# Redesigning a minibinder for phosphopantetheine adenylyltransferase

The binder covers a mixed surface of phosphopantetheine adenylyltransferase from Micromonosporaceae: a helix bearing aromatic, aliphatic and charged side chains, flanked by loops with exposed backbone. All structures and changes in binding described here come from computation, not experiment.

Target: MTVTSDRGAAPVHGSLAVYPGTFDPFTPGHRDLVARARVVFDRIIVLLAVNADKRPTAEATTRAVLVRDAMPAAWGNVEVDTWTGLTTAYCLRRGATVIVRGVRTAVDLHYEYQLAAMNEKLGIQTVWLPARPQLAATSSTVARAYRSAQSARPSLNADD

Starting binder, 72 residues: MSDEEAVEALVEALANGDENVREIASQLTPEQKMMAIQRRYEGPDPDDEDESREQFLEFIDEVRREILGEEQ

In silico complex, binder last:
Amino acid sequence: MTVTSDRGAAPVHGSLAVYPGTFDPFTPGHRDLVARARVVFDRIIVLLAVNADKRPTAEATTRAVLVRDAMPAAWGNVEVDTWTGLTTAYCLRRGATVIVRGVRTAVDLHYEYQLAAMNEKLGIQTVWLPARPQLAATSSTVARAYRSAQSARPSLNADD
Amino acid sequence: MSDEEAVEALVEALANGDENVREIASQLTPEQKMMAIQRRYEGPDPDDEDESREQFLEFIDEVRREILGEEQ
């Protein structure tokens, strides 16, 4: 598949996507999802959801720098931004018509389906990318075997 | 009460599984309810508590039906 940015005319909306989240912290799972999404879209904005009542603006800016630094500088089509309102309002402001979300579990999909339906009413499409299976919860038997094989790797669930 | 305070009250009620969720939400616009949903969902992992999770899913479904114009 070829994803292009047409300099003579703006393509219909699919060339800029927004990946929203709190990213506190930004985990290897989040980074992996960006790595896959940036191949699909011309540009990706990783959008940090900020509650201005509970956090100073300077702290949000610092977090945005840390999130960007957690991704390779060579990813020139990825930027990080902060936002205090609805993600759909941000999308309209920036001319993005797509929100990218990760789906880890069937429970996630239930939430995400309903959220996507609401966002579509507002003109914003949702694209889901599956989280890698290694990052999902595992059974006790599988988890024991998996931890033995993974002892030298960084945490796959950096959320903790 | 300010708009932001109302949204945060709803966020806390959803996070705690508070039975007052509908009463709090009745004073909010659909956009404010969506903001509360967004904050609750994008905060701590939403699958922590069975009771809070079930209430949250029900609330999302109610707001979805309201926004889509479906009968509640």

Every mutation is in the binder. Each mutant is built from and compared with the template, the best design so far.

## Arg39 to Thr, Phe56 to Trp, Arg64 to Phe

Q: What follows from changing helices 3 and 4 together?

A: Predicted binding is greatly reduced, with no reliable placement on the target. Originally, Arg39 grazes the target's Asn51 and Thr84, Phe56 meets its Tyr111, and Arg64 lies along its Gln114, Ala117 and Met118. No single mutation can be blamed.

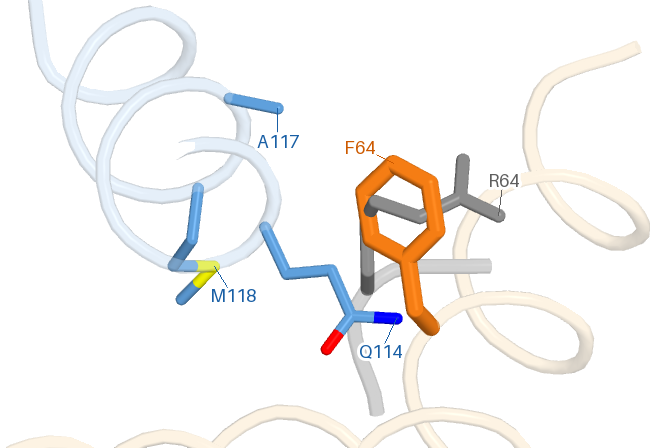
Arg64 to Phe near Gln114, Ala117 and Met118, with the old side chain gray, the new one orange and target residues blue. Only one of the repeated predictions is pictured each time, with dashes for its possible hydrogen bonds; the text goes by what most predictions agree on, which may be fewer bonds.

## Gln38 to Tyr, Glu42 to Ala

Q: How does helix 3 take a ring and a methyl group?

A: Predicted binding falls sharply, and the docking is uncertain. Gln38 hydrogen-bonds to the target's backbone at Gly85 and Thr87, while Glu42 pairs with its Arg101. Alanine cannot form that salt bridge, and tyrosine may crowd the loop.

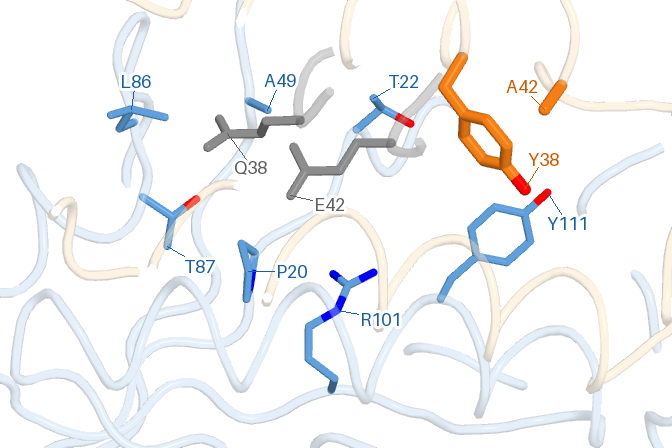
Gln38 to Tyr and Glu42 to Ala, laid onto the template's pose near target Leu86, Thr87 and Arg101.

## Met34 to Phe, Met35 to Leu

Q: What happens when these helix 3 methionines are replaced?

A: Predicted binding is greatly improved, and this mutant becomes the template. Phe34 keeps methionine's contacts with the target's Leu86 and Met118 and also reaches its Asn119 and Leu122. Leu35 stays against the target's Gly85 and Leu86. The ring plausibly fills a hydrophobic patch better, although the mutations share the credit.

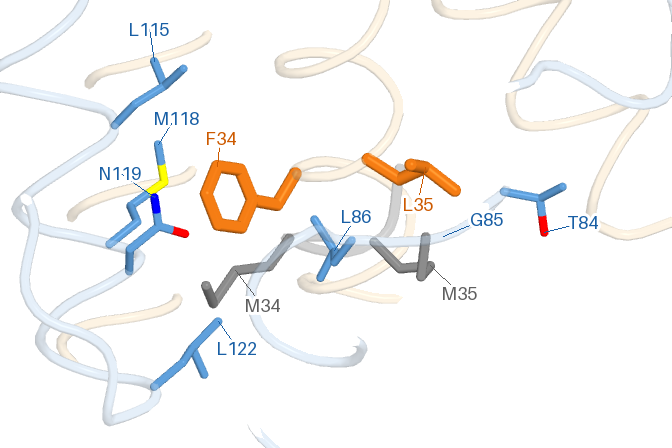
Met34 to Phe and Met35 to Leu beside target Gly85, Leu86, Met118 and Leu122.

## Leu68 to Glu

Q: How does a charge fare late in helix 4?

A: Predicted binding is essentially unchanged, so the template stays. Glutamate keeps leucine's contact with the target's Lys121 but loses its Met118, suggesting that this second contact is dispensable.

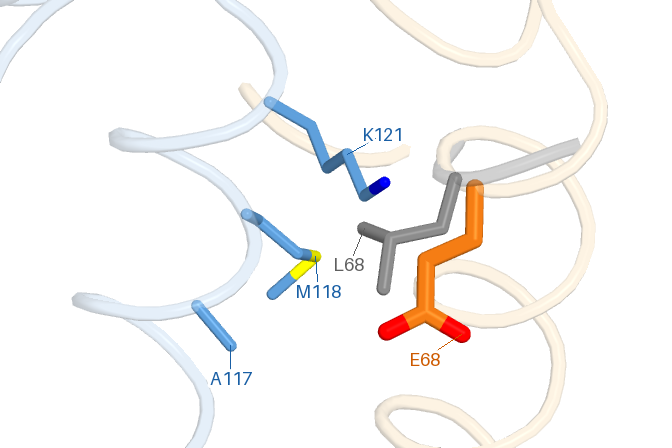
Leu68 to Glu near target Met118 and Lys121.

## Leu35 to Ile, Arg53 to Tyr, Arg64 to Trp

Q: What do an isomer in helix 3 and two aromatics in helix 4 do?

A: Predicted binding drops steeply, leaving no trustworthy complex. In the template, Leu35 covers the target's Gly85 and Leu86, Arg53 skims its Tyr111, and Arg64 hydrogen-bonds to its Gln114. Both mutants with an aromatic at 64 fare badly, but neither isolates it.

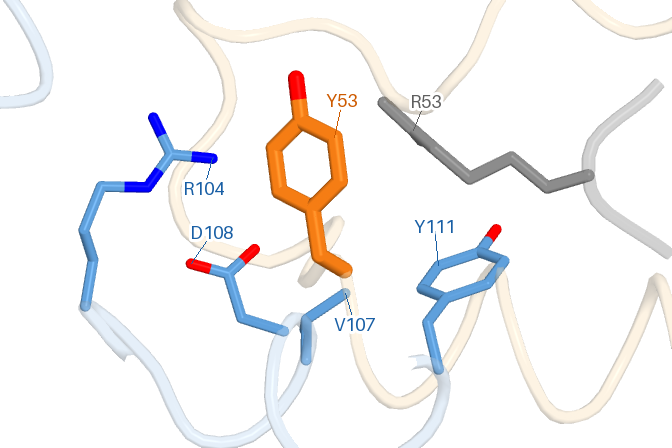
Arg53 to Tyr, laid onto the template's pose near target Asp108 and Tyr111.

## Phe56 to Leu, Leu68 to Met

Q: What comes of these hydrophobic swaps in helix 4?

A: Predicted binding is reduced. Leu56 still touches the target's Tyr111, while Met68 keeps its Lys121 and loses its Met118. Glu68 tolerated that same loss, so the missing ring at 56 is the likelier, though unproven, cause.

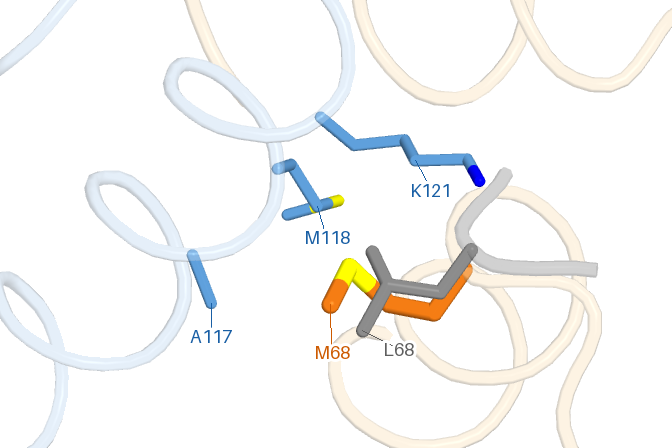
Leu68 to Met beside target Ala117, Met118 and Lys121.

## Glu8 to Tyr, Gln38 to Ile, Glu42 to Val

Q: What if polar residues in helices 1 and 3 become more hydrophobic?

A: The reduction in predicted binding is large, and the binder's position is unresolved. Glu8 hydrogen-bonds to the target's Asn51, Gln38 to its loop backbone, and Glu42 pairs with its Arg101. Isoleucine and valine side chains cannot supply such bonds, which may contribute.

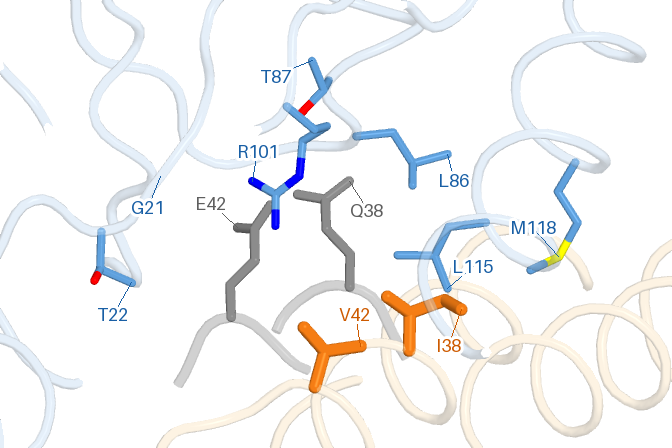
Gln38 to Ile and Glu42 to Val, laid onto the template's pose near target Thr87 and Arg101.

## Asp45 to Trp, Arg53 to Tyr, Ile60 to Arg

Q: How are these changes to the loop and helix 4 received?

A: Predicted binding is much reduced, with no dependable docking. Asp45 and Arg53 only brush the target, whereas Ile60 rests against its Tyr111 and Gln114. A charge there could be costly, as could the new rings.

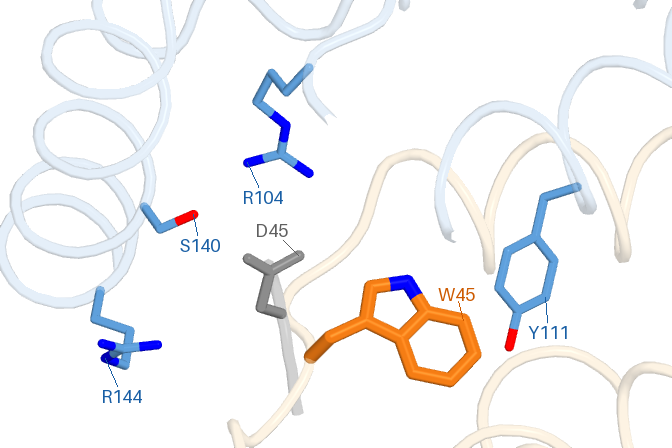
Asp45 to Trp, laid onto the template's pose near target Arg104 and Tyr111.

## Ile67 to Glu

Q: What does an acid do at this helix 4 position?

A: It reduces predicted binding. Ile67 nestles against the target's Met118 and Lys121, but glutamate makes no lasting contact, despite the lysine's opposite charge. The site appears to favor a hydrophobic side chain.

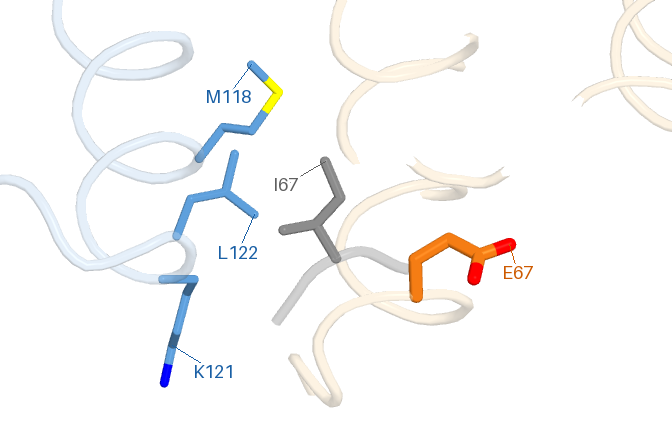
Ile67 to Glu near target Met118, Lys121 and Leu122.

## Arg39 to Glu, Tyr41 to Phe, Arg53 to Ser

Q: What results from changing both arginines and removing a helix 3 hydroxyl?

A: Predicted binding suffers a large reduction, and no convincing arrangement emerges. Arg39 hydrogen-bonds to the target's Thr84 backbone and Tyr41 to its Glu112, while Arg53 contributes little contact. Neither Glu39 nor Phe41 has a side-chain donor, a possible explanation.

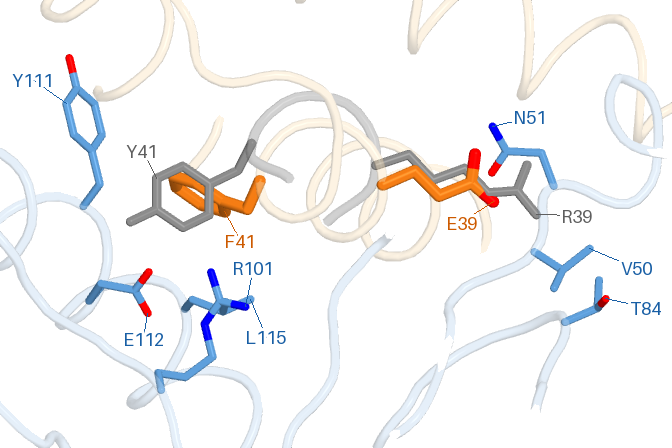
Arg39 to Glu and Tyr41 to Phe near target Thr84, Tyr111 and Glu112.

## Leu68 to Ile

Q: Does the branching of this helix 4 side chain matter?

A: Predicted binding stays about level, and the template is kept. Isoleucine trades the target's Met118 for its Ala117 and adds a backbone hydrogen bond with its Lys121. The position again looks tolerant.

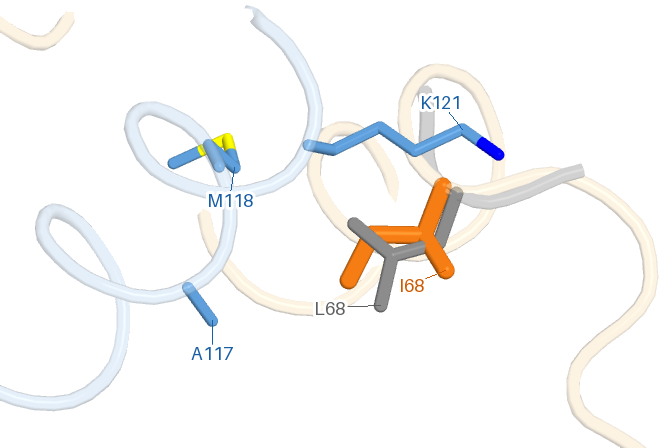
Leu68 to Ile beside target Ala117, Met118 and Lys121.

## Glu8 to Thr

Q: How does a short, neutral side chain fare in helix 1?

A: Predicted binding is effectively unchanged, so threonine is not adopted. It preserves the hydrogen bond to the target's Asn51 and adds one to its Asp53, so the charge seems unnecessary.

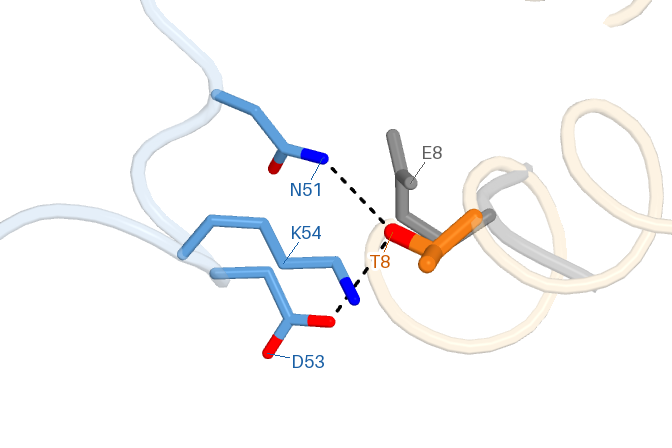
Glu8 to Thr near target Asn51 and Asp53.

## Leu35 to Val, Asp45 to Ala

Q: What is the effect of shortening side chains in helix 3 and the loop?

A: Predicted binding is sharply reduced. Val35 still meets the target's Gly85 and Leu86, Ala45 loses a faint contact with its Arg104, and the binder's Gln38 loses its bond to target Gly85. Valine's low helix propensity may contribute, but the contacts hardly explain so large a drop.

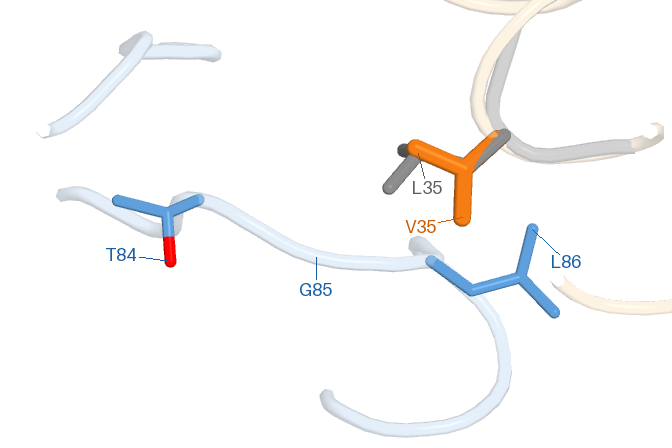
Leu35 to Val beside target Gly85 and Leu86.

## Ile67 to Asn

Q: What about a neutral amide in helix 4?

A: Predicted binding is greatly reduced. Like glutamate, asparagine gives up the target's Met118 and Lys121, and the binder's Phe34 and Ile60 also lose contacts. Lost hydrophobic packing would account for both substitutions.

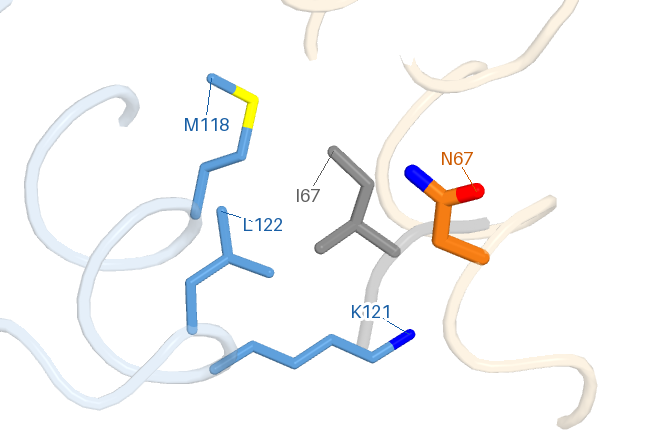
Ile67 to Asn near target Met118, Lys121 and Leu122.

## Glu8 to Asn, Leu68 to Pro

Q: How do an amide in helix 1 and a proline in helix 4 combine?

A: Together they reduce predicted binding. Asn8 bonds to the target's Asn51 and Asp53, as Thr8 did, while Pro68 leaves its Met118 and scarcely reaches its Lys121. Proline may distort the helix end, though it is not tested alone.

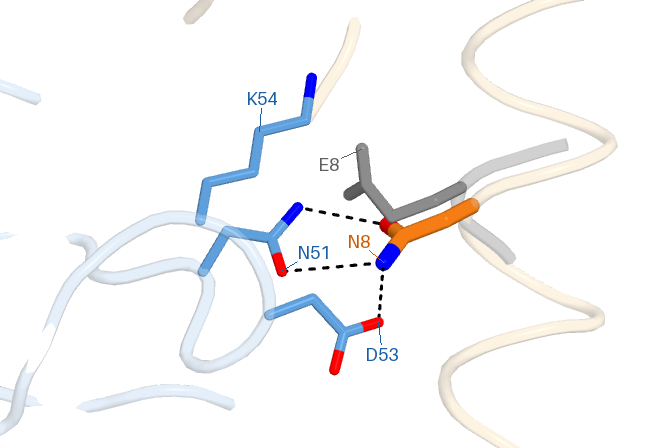
Glu8 to Asn near target Asn51 and Asp53.

## Pro44 to Glu

Q: What follows from replacing this proline in the loop after helix 3?

A: Predicted binding is improved, making this the template. Neither residue holds a steady contact, and the binder's Glu42 even loses its salt bridge to the target's Arg101. The contacts do not explain the gain.

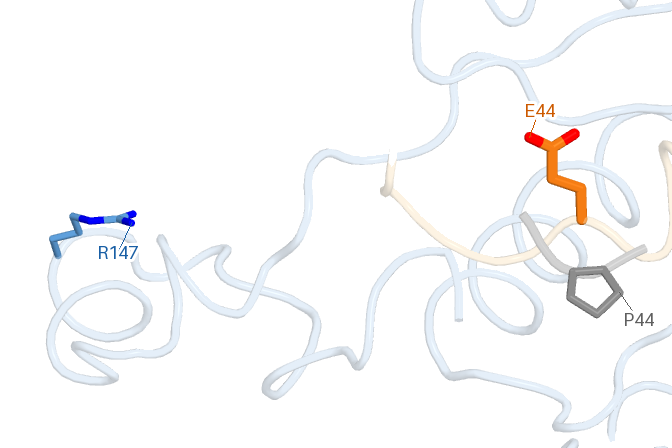
Pro44 to Glu, shown with target Arg147.

## Gln38 to Glu, Glu44 to Leu, Asp61 to Met

Q: What happens with an acid added to helix 3 and acids removed from the loop and helix 4?

A: Predicted binding is improved, and all three mutations enter the template. Glu38 gives up the target's Gly85 but bonds to both backbone and side chain of its Thr87. Leu44 and Met61, replacing residues without steady contacts, reach the target's Tyr111 and Gln114 respectively. The Glu42 salt bridge also returns. Any of these could help.

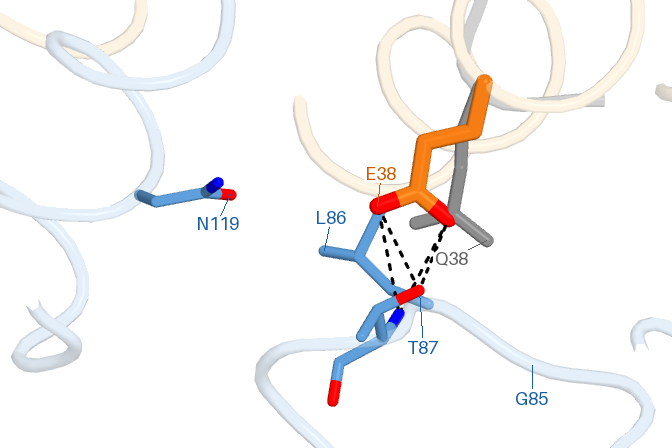
Gln38 to Glu beside target Gly85, Leu86 and Thr87.

## Glu5 to Asp, Phe34 to Leu, Glu38 to Lys

Q: How do shorter side chains and a charge reversal affect helices 1 and 3?

A: Predicted binding is heavily reduced. Leu34 keeps the target's Leu86 and Met118 but loses its Leu115, Asn119 and Leu122. Lys38 forfeits the bonds to its Thr87, and Asp5 drops a marginal contact with its Asp53. The helix 3 losses probably matter most.

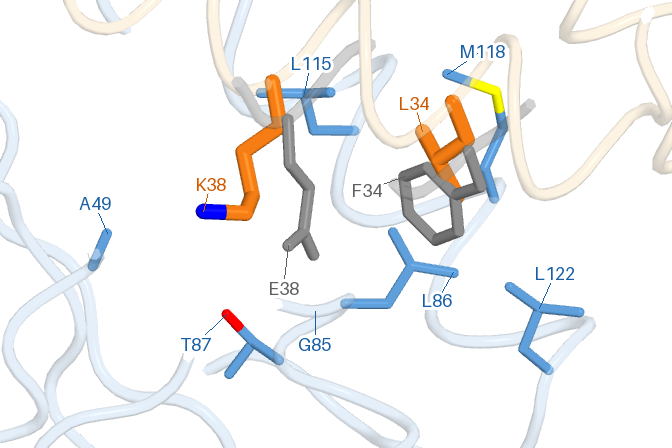
Phe34 to Leu and Glu38 to Lys near target Thr87, Leu115, Met118 and Leu122.

## What this target wants

The best design carries Met34 to Phe, Met35 to Leu, Gln38 to Glu, Pro44 to Leu and Asp61 to Met. Its predicted binding is greatly improved over the start, with a confidently modelled interface.

Final binder: MSDEEAVEALVEALANGDENVREIASQLTPEQKFLAIERRYEGLDPDDEDESREQFLEFIMEVRREILGEEQ

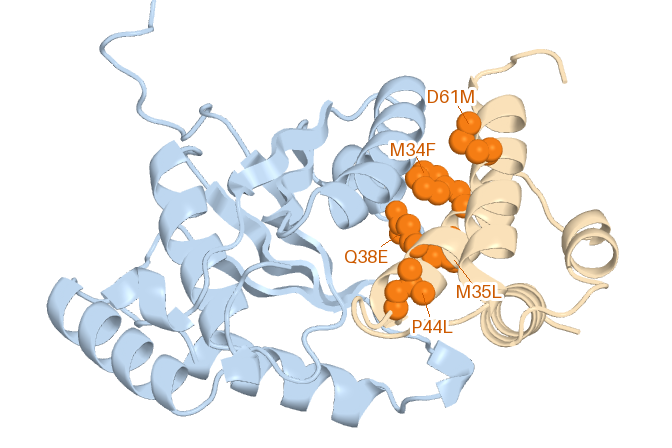
The final complex, with the target pale blue, the binder pale orange and side chains that differ from the start as orange spheres.

The predictions favor hydrophobic coverage of the target's Leu86, Leu115, Met118 and Leu122, using binder Phe34, Leu35 and Ile67. Around the target's Tyr111 and Gln114, they favor binder Tyr41, Leu44, Phe56, Ile60 and Met61. Polar partners complete the interface: binder Glu38 for target Thr87, Arg39 for Thr84, Tyr41 for Glu112, Glu42 for Arg101 and Arg64 for Gln114. Binder positions 8 and 68 allow some variation.

The clearest thing to avoid is a polar residue at binder position 67. Evidence from combined mutations also argues against shrinking 34, 35 or 56, placing hydrophobic residues or lysine at 38, removing the acid at 42, and introducing an aromatic at 64 or proline at 68.